# Substitutions in a nanobody against a Thermococcus nucleotidyltransferase domain-containing protein

The target was a nucleotidyltransferase domain-containing protein from Thermococcus.

Target sequence: MPVIPRDELLGILREVKGKLKELLGDDLVEVILFGSYARGEAREGSDVDVLVITRRRLTPEEDWELGELMTDLVLKYGVVVSLVVYPKREEPKDPFFLTAMEEGIKV

Starting nanobody, numbered sequentially along the chain: EVQLVESGGGLVQPGRSLTLSCAASGFTVSNYDVGWYRQAPGKQRELVAAIDSEGIYYADSVKGRFTISRDNAKNSIYLQMNSLRPEDTALYYCAANLKIGPRWFFYWGQGTQVTVSS

The predicted pose of the binder on its target:
């Protein structure tokens, strides 16, 4: 798996965010790049870690449409995408979510 | 290594039936979300049917004609297609969404062609 320059990856993810906004409307809160790419530590074989924060749980149709959008990244750019979908909570306690927010880059 | 291998496609006359099969390896089909997509020439890929933890989904265009199922002993996913129409002509893909903890991993097979024509 090739390493994509971080700025190029962020540009790609901004286009995906636009498509997500069309799909989810006001229920899309944020798209965040996290993990090794966000930390500048990506190596050959690193996943592209993407956090999608929503106001509600997605429907089955929305789950699979999100998967289709992520597959376009895989097929077009030859990267593996690791996706996290997180319904926003007033008091988030999930250590994984909190770590991703701390290190992540808003798309 | 996760793999999905579709089979069962072919050329059939309108009104006939086909069963598509998807052999899965690298994961247990009963533990994760599974489904079938199709892509017709010049059209966007569309979700046809899926099984997840909340139940079974069918696209409106196939409700009452198509049935998704899985066989845990064979670790396989099926799509029974009845009353086929020319509009069902497409490349059909088996797909899985492996939700592992908070992470989602999407996998697709190579596809199997279904052609419905006189």
């Amino acid at each position: 798996m090739p390493v994509i320059p971080r700025d190029e990856l962020l540009g790609i993810l901004r286009e995906v965010k636009g498509k997500l906004k069309e799909l989810l409307g006001d229920d899309l809160v944020e798209v965040i790049l996290f993990g090794s790419y966000a930390r500048g530590e990506a190596r050959e074989g690193s996943d592209v870690d993407v956090l999608v924060i929503t106001r509600r749980r997605l429907t089955p149709e929305e789950d699979w449409e999100l998967g289709e959008l992520m597959t376009d990244l895989v097929l077009k750019y030859g990267v593996v995408v690791s996706l996290v979908v997180y319904p926003k909570r007033e008091e988030p306690k999930d250590p994984f979510f909190l770590t991703a927010m701390e290190e992540g880059i808003k798309v | 290594e996760v793999q999905l291998v579709e089979s069962g496609g072919g050329l059939v006359q309108p009104g006939r039936s086909l069963t598509l099969s998807c052999a899965a390896s690298g994961f247990t089909v009963s533990n994760y979300d599974v489904g079938w997509y199709r892509q017709a020439p010049g059209k966007q890929r569309e979700l046809v049917a899926a099984i997840d933890s909340e139940g079974i989904y069918y696209a409106d265009s196939v409700k009452g004609r198509f049935t998704i199922s899985r066989d845990n002993a064979k670790n396989s996913i099926y799509l029974q297609m009845n009353s086929l129409r020319p509009e069902d002509t497409a490349l059909y893909y088996c797909a899985a969404n492996l939700k592992i903890g908070p992470r989602w991993f999407f996998y697709w097979g190579q596809g199997t062609q279904v052609t419905v024509s006189s």

All structures and outcomes here were predicted by computation, and none was verified by measurement.

## Step 1: Trp104 to Arg

Given Trp104 to Arg in CDR3, the variant was expected to far surpass the starting design in binding. Tryptophan had rested against target Asp63, Leu66, Leu83 and Val85. Arginine kept the packing on Leu83 and Val85, formed a salt bridge with Asp63, and made a backbone hydrogen bond with Leu83. Binder Pro102 gained a similar bond with target Val85.

In CDR2, Asp52 and Glu54 met target Pro60, while Tyr57 left target Glu61. A polar partner for the target's Asp63, together with backbone pairing along its strand, probably explained the gain. This variant became the template, the design on which further substitutions were made.

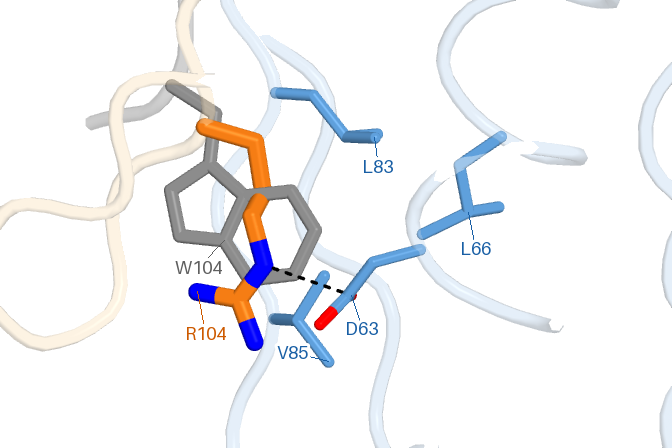
Trp104 to Arg, with the old side chain gray, the new one orange, and target Asp63, Leu66, Leu83 and Val85 blue. Here and below, any dashes link polar atoms that lie close in one sampled model; a bond that most other predictions lack is treated as absent in the text.

## Step 2: Glu54 to Gly and Tyr57 to Arg

Carrying Glu54 to Gly and Tyr57 to Arg in CDR2, the binder was predicted to improve on the template. Glycine gave up most of the contact with target Pro60. Arginine lay against target Glu61 and formed a salt bridge, where tyrosine had lacked a steady partner, and binder Asp52 gained a hydrogen bond to target Trp64.

Removing an acid and adding a base plausibly suited this acidic helix, though neither change was tested alone. Both were carried forward.

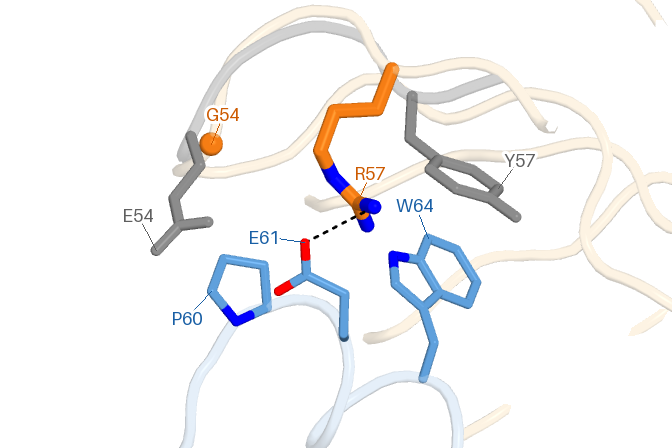
Glu54 to Gly and Tyr57 to Arg, with target Pro60, Glu61 and Trp64.

## Step 3: Asp52 to Ile and Pro102 to Phe

Upon changing Asp52 to Ile and Pro102 to Phe, the complex was predicted to form far less readily. Isoleucine touched target Pro60, Glu61 and Trp64 but lost aspartate's hydrogen bond to Trp64, which bonded to binder Tyr37 instead. In CDR3, phenylalanine kept the backbone bond to target Val85 and shifted the packing from Val84 and Tyr86 to Val85, Tyr86 and Pro87.

Losing the polar Asp52 may have been costly, but its effect was not isolated. The template stayed.

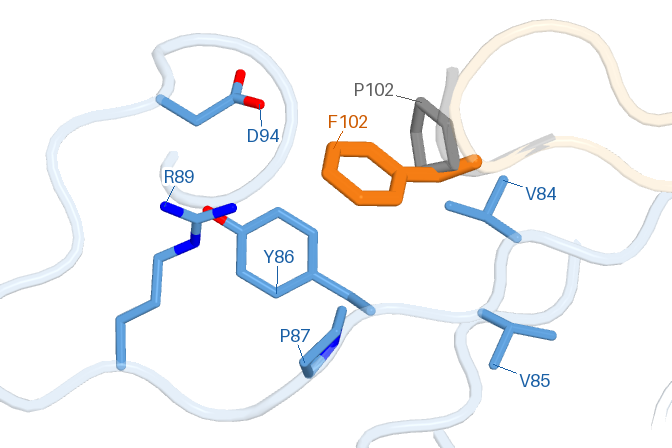
Pro102 to Phe, with target Val84, Val85, Tyr86 and Pro87.

## Step 4: Tyr32 to Leu

Given Tyr32 to Leu in CDR1, the variant was expected to fall short of the template in binding. Neither residue touched the target steadily, so the contacts did not explain the loss. Tyrosine was retained.

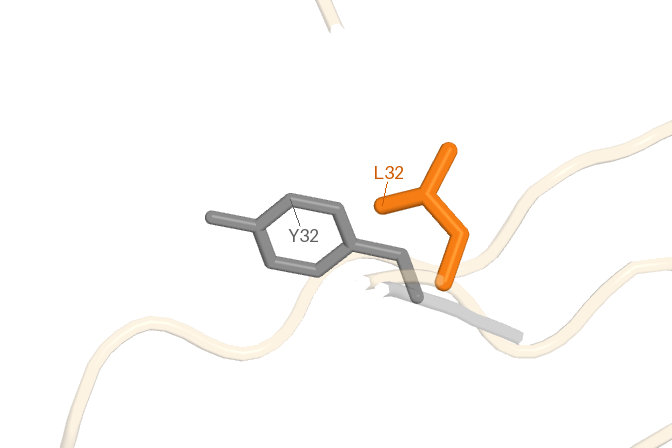
Tyr32 to Leu, with no target residue near enough to draw.

## Step 5: Val34 to Leu and Pro102 to Phe

Carrying Val34 to Leu and Pro102 to Phe, the binder was essentially unchanged in predicted binding. In CDR1, leucine only grazed target Trp64, as valine had. Phenylalanine traded target Val84 for Pro87 while preserving the Tyr86 contact and the Val85 backbone bond. Neither substitution was adopted here.

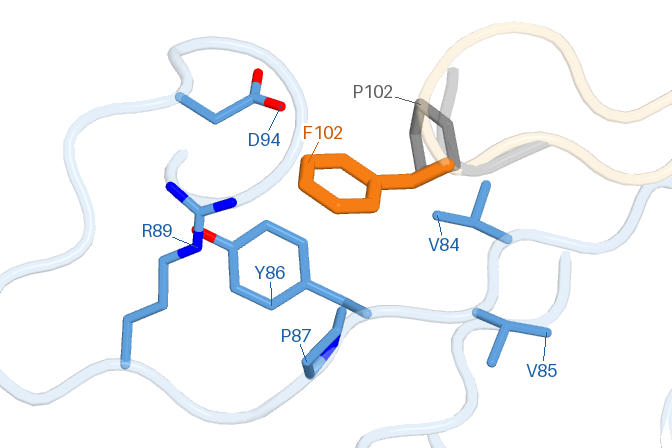
Pro102 to Phe beside target Val84 through Pro87.

## Step 6: Gly54 to Glu and Asn97 to Leu

Upon changing Gly54 to Glu and Asn97 to Leu, the modelled complex formed about as readily as the template's. Glutamate restored packing on target Pro60. In CDR3, asparagine had touched target Trp64 and hydrogen-bonded to the Asp63 backbone. Leucine gave up that bond and packed against both residues, and binder Arg104 also settled against Asp63. A gain from packing may have offset the returning negative charge. The template stood.

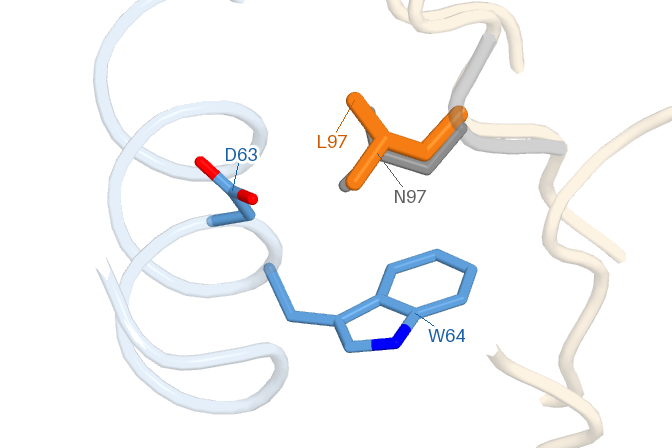
Asn97 to Leu, with target Asp63 and Trp64.

## Step 7: Asn97 to Leu and Pro102 to Phe

Given Asn97 to Leu and Pro102 to Phe, the variant was expected to surpass the template in binding. Leucine again lay against target Asp63 and Trp64, and phenylalanine against Tyr86 and Pro87. Binder Phe106 gained contact with target Leu83, while binder Arg103 left target Phe96.

Nonpolar packing on both helix and strand probably helped. Each substitution had appeared in a neutral pair, a reminder that the accompanying change matters. Both entered the template.

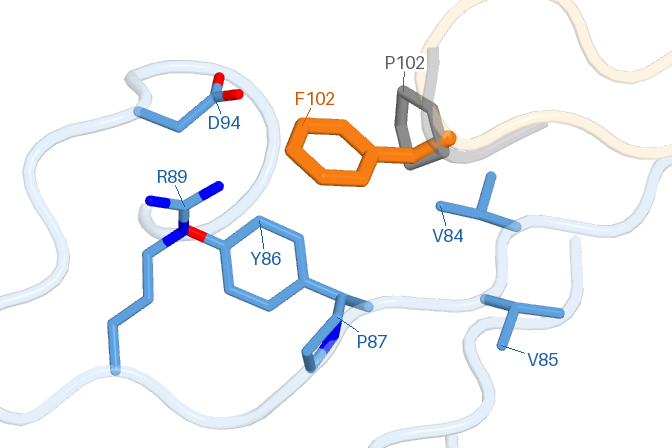
Pro102 to Phe near target Val85, Tyr86 and Pro87.

## Step 8: Leu97 to Phe

Carrying Leu97 to Phe, the binder was predicted to bind less well than the template. The ring met the same target residues, Asp63 and Trp64, suggesting that its extra bulk fitted less comfortably without reaching anything new. Leucine stayed.

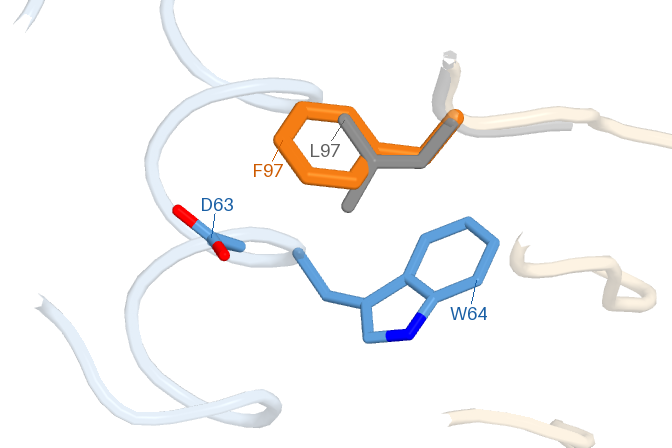
Leu97 to Phe, with target Asp63 and Trp64.

## Step 9: Leu97 to Ser and Phe106 to Pro

Upon changing Leu97 to Ser and Phe106 to Pro, the complex was predicted to form far less readily. The nanobody could not be placed reliably, leaving its new contacts unknown. Leucine had covered target Asp63 and Trp64, and phenylalanine Leu66, Gly67, Met70 and Leu83. Shrinking both probably removed much of CDR3's nonpolar surface, and proline may have distorted the loop. Both were discarded.

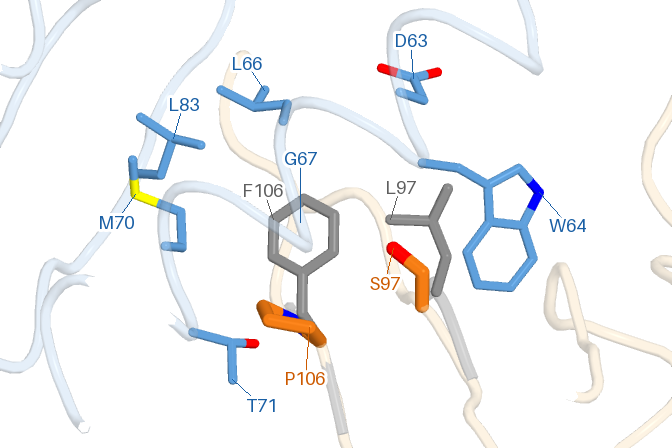
Leu97 to Ser and Phe106 to Pro laid onto the template's pose, with target Asp63, Trp64, Gly67 and Met70.

## Step 10: Arg104 to Pro

Given Arg104 to Pro, the variant was expected to fall far short of the template in binding. No trustworthy bound arrangement emerged. Proline can neither form a salt bridge with target Asp63 nor donate a backbone hydrogen bond, so it may also have disrupted pairing with target Leu83. Arginine remained.

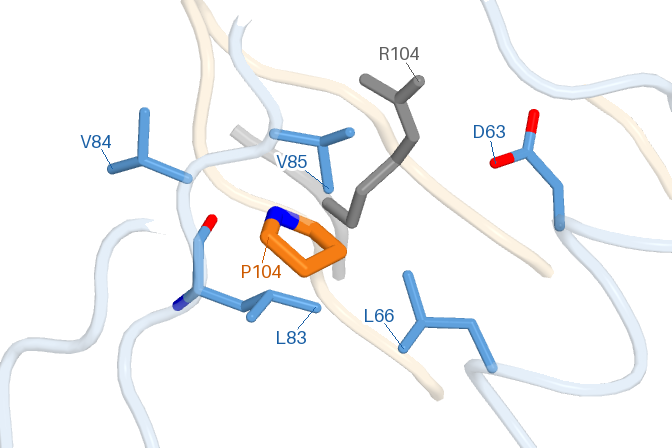
Arg104 to Pro laid onto the template's pose, with target Asp63, Leu83 and Val85.

## Step 11: Gly54 to Ala and Leu97 to Phe

Carrying Gly54 to Ala and Leu97 to Phe, the binder was impaired in predicted binding. Alanine added packing on target Pro60, while phenylalanine kept leucine's partners. The outcome resembled that of Phe97 alone, so the added methyl group offered no evident rescue. Neither was kept.

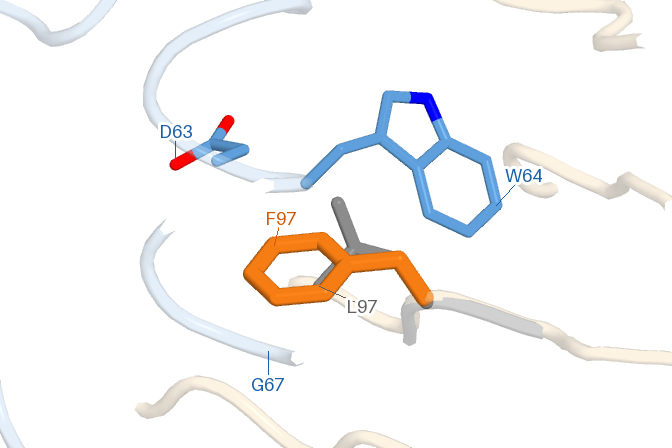
Leu97 to Phe, with target Asp63, Trp64 and Gly67.

## Step 12: Phe106 to Asn

Upon changing Phe106 to Asn, the modelled complex formed less readily. Asparagine hydrogen-bonded to target Thr71 and the Gly67 backbone but abandoned Leu66, Met70 and Leu83. Binder Asp52 left target Pro60, and binder Asp33 approached the like-charged target Asp63. New hydrogen bonds apparently could not replace aromatic cover of this nonpolar patch, and phenylalanine stayed.

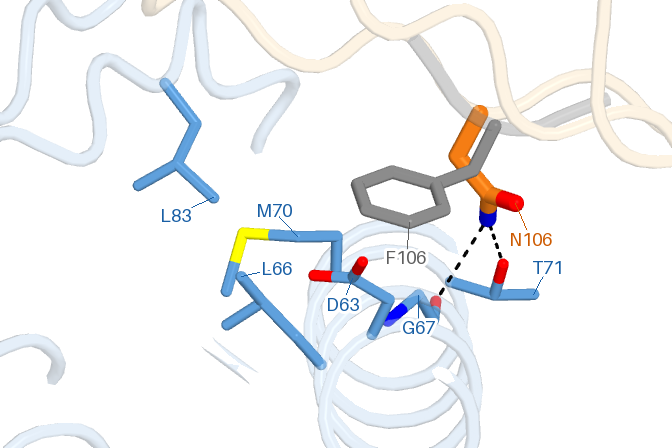
Phe106 to Asn, with target Leu66, Gly67, Met70, Thr71 and Leu83.

## Step 13: Leu97 to Arg and Arg103 to Phe

Given Leu97 to Arg and Arg103 to Phe, the variant was expected to bind far more weakly than the template. Arg97 touched target Trp64 but lost the packing on Asp63 and formed no salt bridge. Phe103 kept target Val84 and reached Phe96, sacrificing the hydrogen bond to Ser82. Binder Asp52 also left target Pro60. An unpaired charge or the lost bond could have contributed, and the pair was dropped.

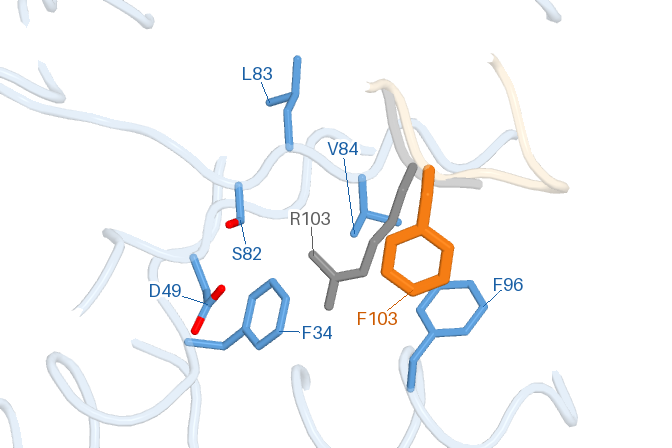
Arg103 to Phe, with target Ser82, Val84 and Phe96.

## Step 14: Lys99 to Glu and Phe102 to His

Carrying Lys99 to Glu and Phe102 to His, the binder had weaker predicted binding than the template. The charge reversal in CDR3 removed a salt bridge to target Asp63, which binder Asp33 now approached. Histidine only skimmed the target strand, losing the Val85 backbone bond and the packing on Tyr86 and Pro87.

Binder Arg104 and Phe106 also stopped packing against target Leu83. A new salt bridge from binder Arg103 to target Asp49 was apparently too little compensation, and the template was retained.

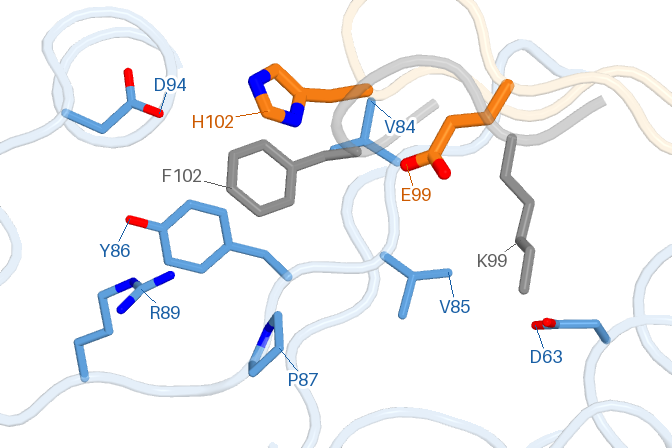
Lys99 to Glu and Phe102 to His, with target Asp63 and Val84 through Pro87.

## Step 15: Phe102 to Gln and Arg103 to Trp

Upon changing Phe102 to Gln and Arg103 to Trp, the complex was predicted to form less readily. Glutamine held target Val85 and Tyr86 but lost Pro87. Tryptophan spread over target Phe34, Ser82, Leu83, Val84 and Phe96 without arginine's hydrogen bond. Meanwhile, binder Phe106 left target Leu66 and Leu83 and touched Trp64. Broader contact at one position may have disturbed packing nearby, and neither change was kept.

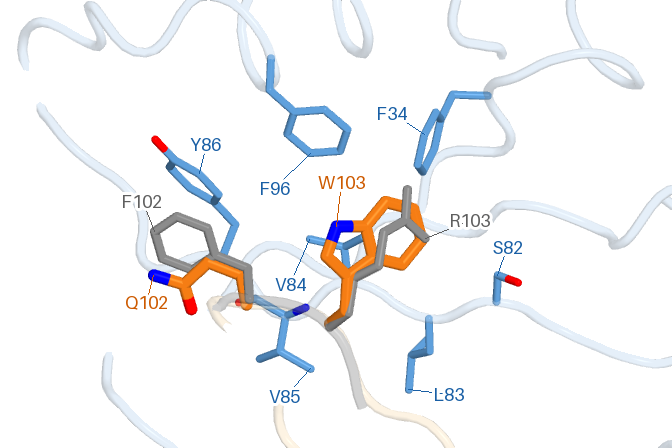
Phe102 to Gln and Arg103 to Trp, with target Phe34, Ser82 through Tyr86, and Phe96.

## Step 16: Ser53 to Ile and Arg104 to Tyr

Given Ser53 to Ile and Arg104 to Tyr, the variant was expected to roughly equal the template in binding. Either residue at CDR2 position 53 merely brushed target Pro60. Tyrosine replaced the salt bridge to target Asp63 with a hydrogen bond, kept the Leu83 backbone bond, and added packing on Asp63 and Leu66.

Binder Phe106 lost target Leu83, and binder Asp33 neared target Asp63. A neutral hydrogen-bond donor thus seemed workable at position 104, though the template stayed.

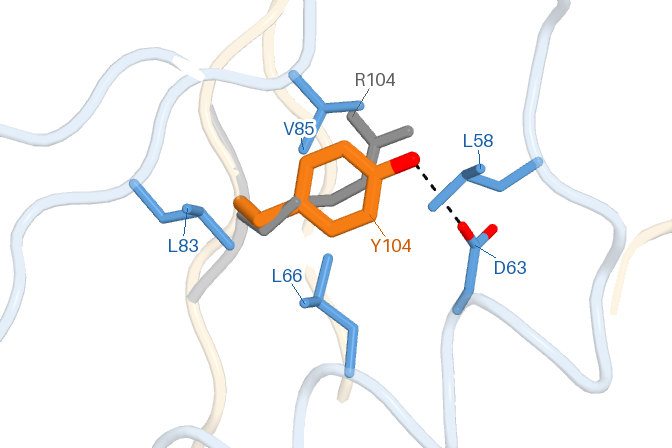
Arg104 to Tyr, with target Asp63, Leu66, Leu83 and Val85.

## Step 17: Leu97 to Phe and Phe102 to Pro

Carrying Leu97 to Phe and Phe102 to Pro, the binder was greatly impaired in predicted binding. Phe97 kept leucine's partners, while proline retained the backbone bond but exchanged target Tyr86 and Pro87 for Val84. Binder Arg103 regained target Phe96, and binder Phe106 lost target Leu83. The loss exceeded that from Phe97 alone, suggesting that Phe102 helped in this background. Both changes were rejected.

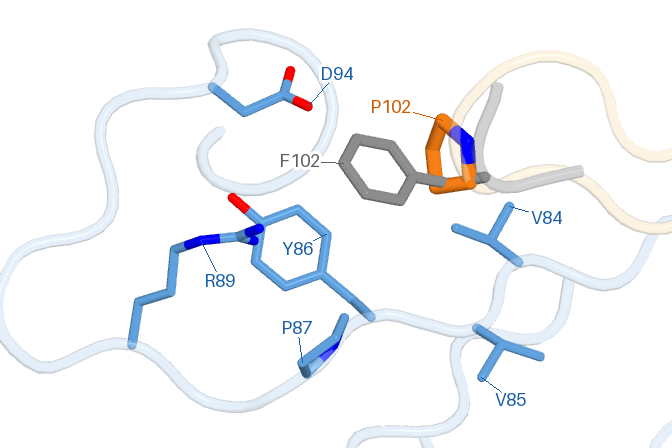
Phe102 to Pro, with target Val84 through Pro87.

## Step 18: Gly54 to Phe and Ala95 to Ile

Upon changing Gly54 to Phe and Ala95 to Ile, the modelled complex formed far less readily. Phenylalanine pressed on target Pro60 and isoleucine, at the base of CDR3, on target Trp64, where the smaller residues had hardly reached. Framework Tyr37 lost its packing on that tryptophan, so added bulk may have displaced a more useful contact. The template stood.

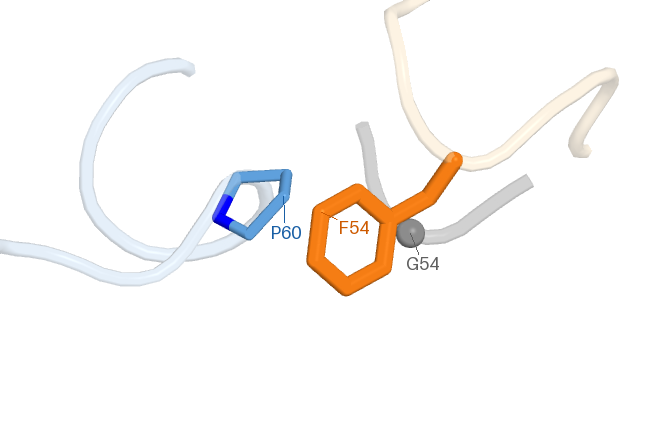
Gly54 to Phe, with target Pro60.

## Step 19: Ala96 to Arg and Arg103 to Tyr

Given Ala96 to Arg and Arg103 to Tyr, the variant was expected to fall far below the template in binding. Its position on the target was too uncertain for contacts to explain why. In CDR3, alanine had only grazed target Trp64, while Arg103 had engaged target Ser82 and Val84. A long, charged residue at position 96 might have disturbed the loop's base. Neither change was kept.

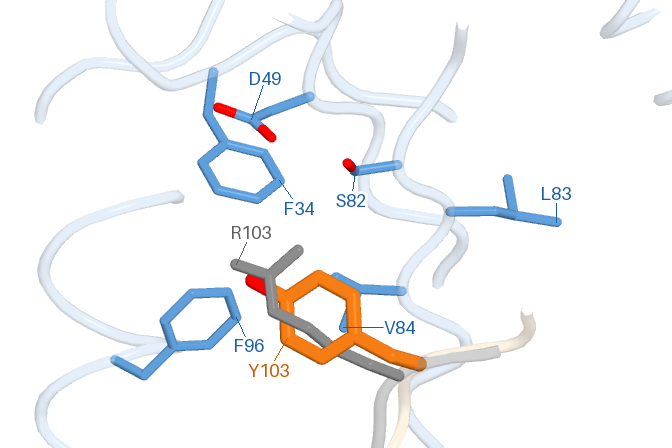
Arg103 to Tyr laid onto the template's pose, with target Ser82, Val84 and Phe96.

## The final design

The best design was the template from step 7, predicted to bind far better than the start, with a confidently modelled interface. It carried Glu54 to Gly, Tyr57 to Arg, Asn97 to Leu, Pro102 to Phe and Trp104 to Arg.

Final sequence: EVQLVESGGGLVQPGRSLTLSCAASGFTVSNYDVGWYRQAPGKQRELVAAIDSGGIRYADSVKGRFTISRDNAKNSIYLQMNSLRPEDTALYYCAALLKIGFRRFFYWGQGTQVTVSS

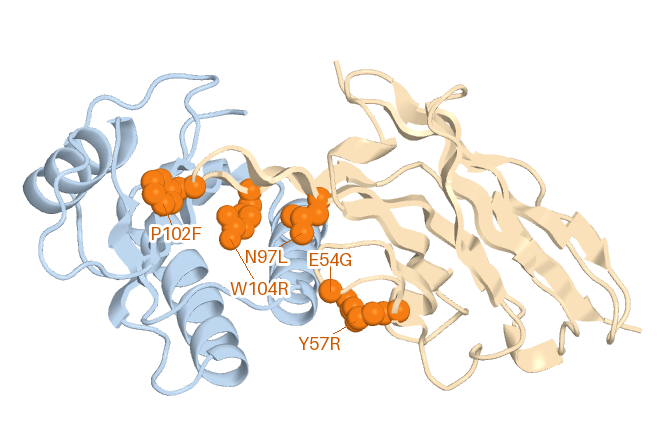
The final complex, with the target pale blue, the binder pale orange, and side chains differing from the start as orange spheres.

## What this target wants from a binder

The predictions favored a CDR3 that spanned the target's helix and strand, with binder positions 102 and 104 pairing their backbones with target Val85 and Leu83. Position 104 did best with a side chain that bonded to target Asp63, either arginine or apparently tyrosine, alongside the positive Lys99. Phe102 suited target Tyr86 and Pro87, Arg103 engaged target Ser82 and Val84, and Phe106 covered the nonpolar patch around target Leu66 and Met70.

Around target Trp64, the favored binder offered a medium-sized Leu97, a hydrogen-bonding Asp52, and packing from Asp33, Tyr37, Leu47 and Ala50. Gly54 and Arg57 were favored together near target Pro60 and Glu61, although the final model showed Arg57 packing without its earlier salt bridge. Framework Arg45 and Trp108, never varied, extended the interface to target Thr71 and Asp72.

The predictions argued against proline at binder position 104, asparagine at 106, phenylalanine at 97 and leucine at 32. Paired substitutions also cautioned against an acid at 99, replacing Asp52, aromatics at 103 and bulk at 54, 95 or 96. Extra contacts often failed to improve predicted binding when they displaced existing ones.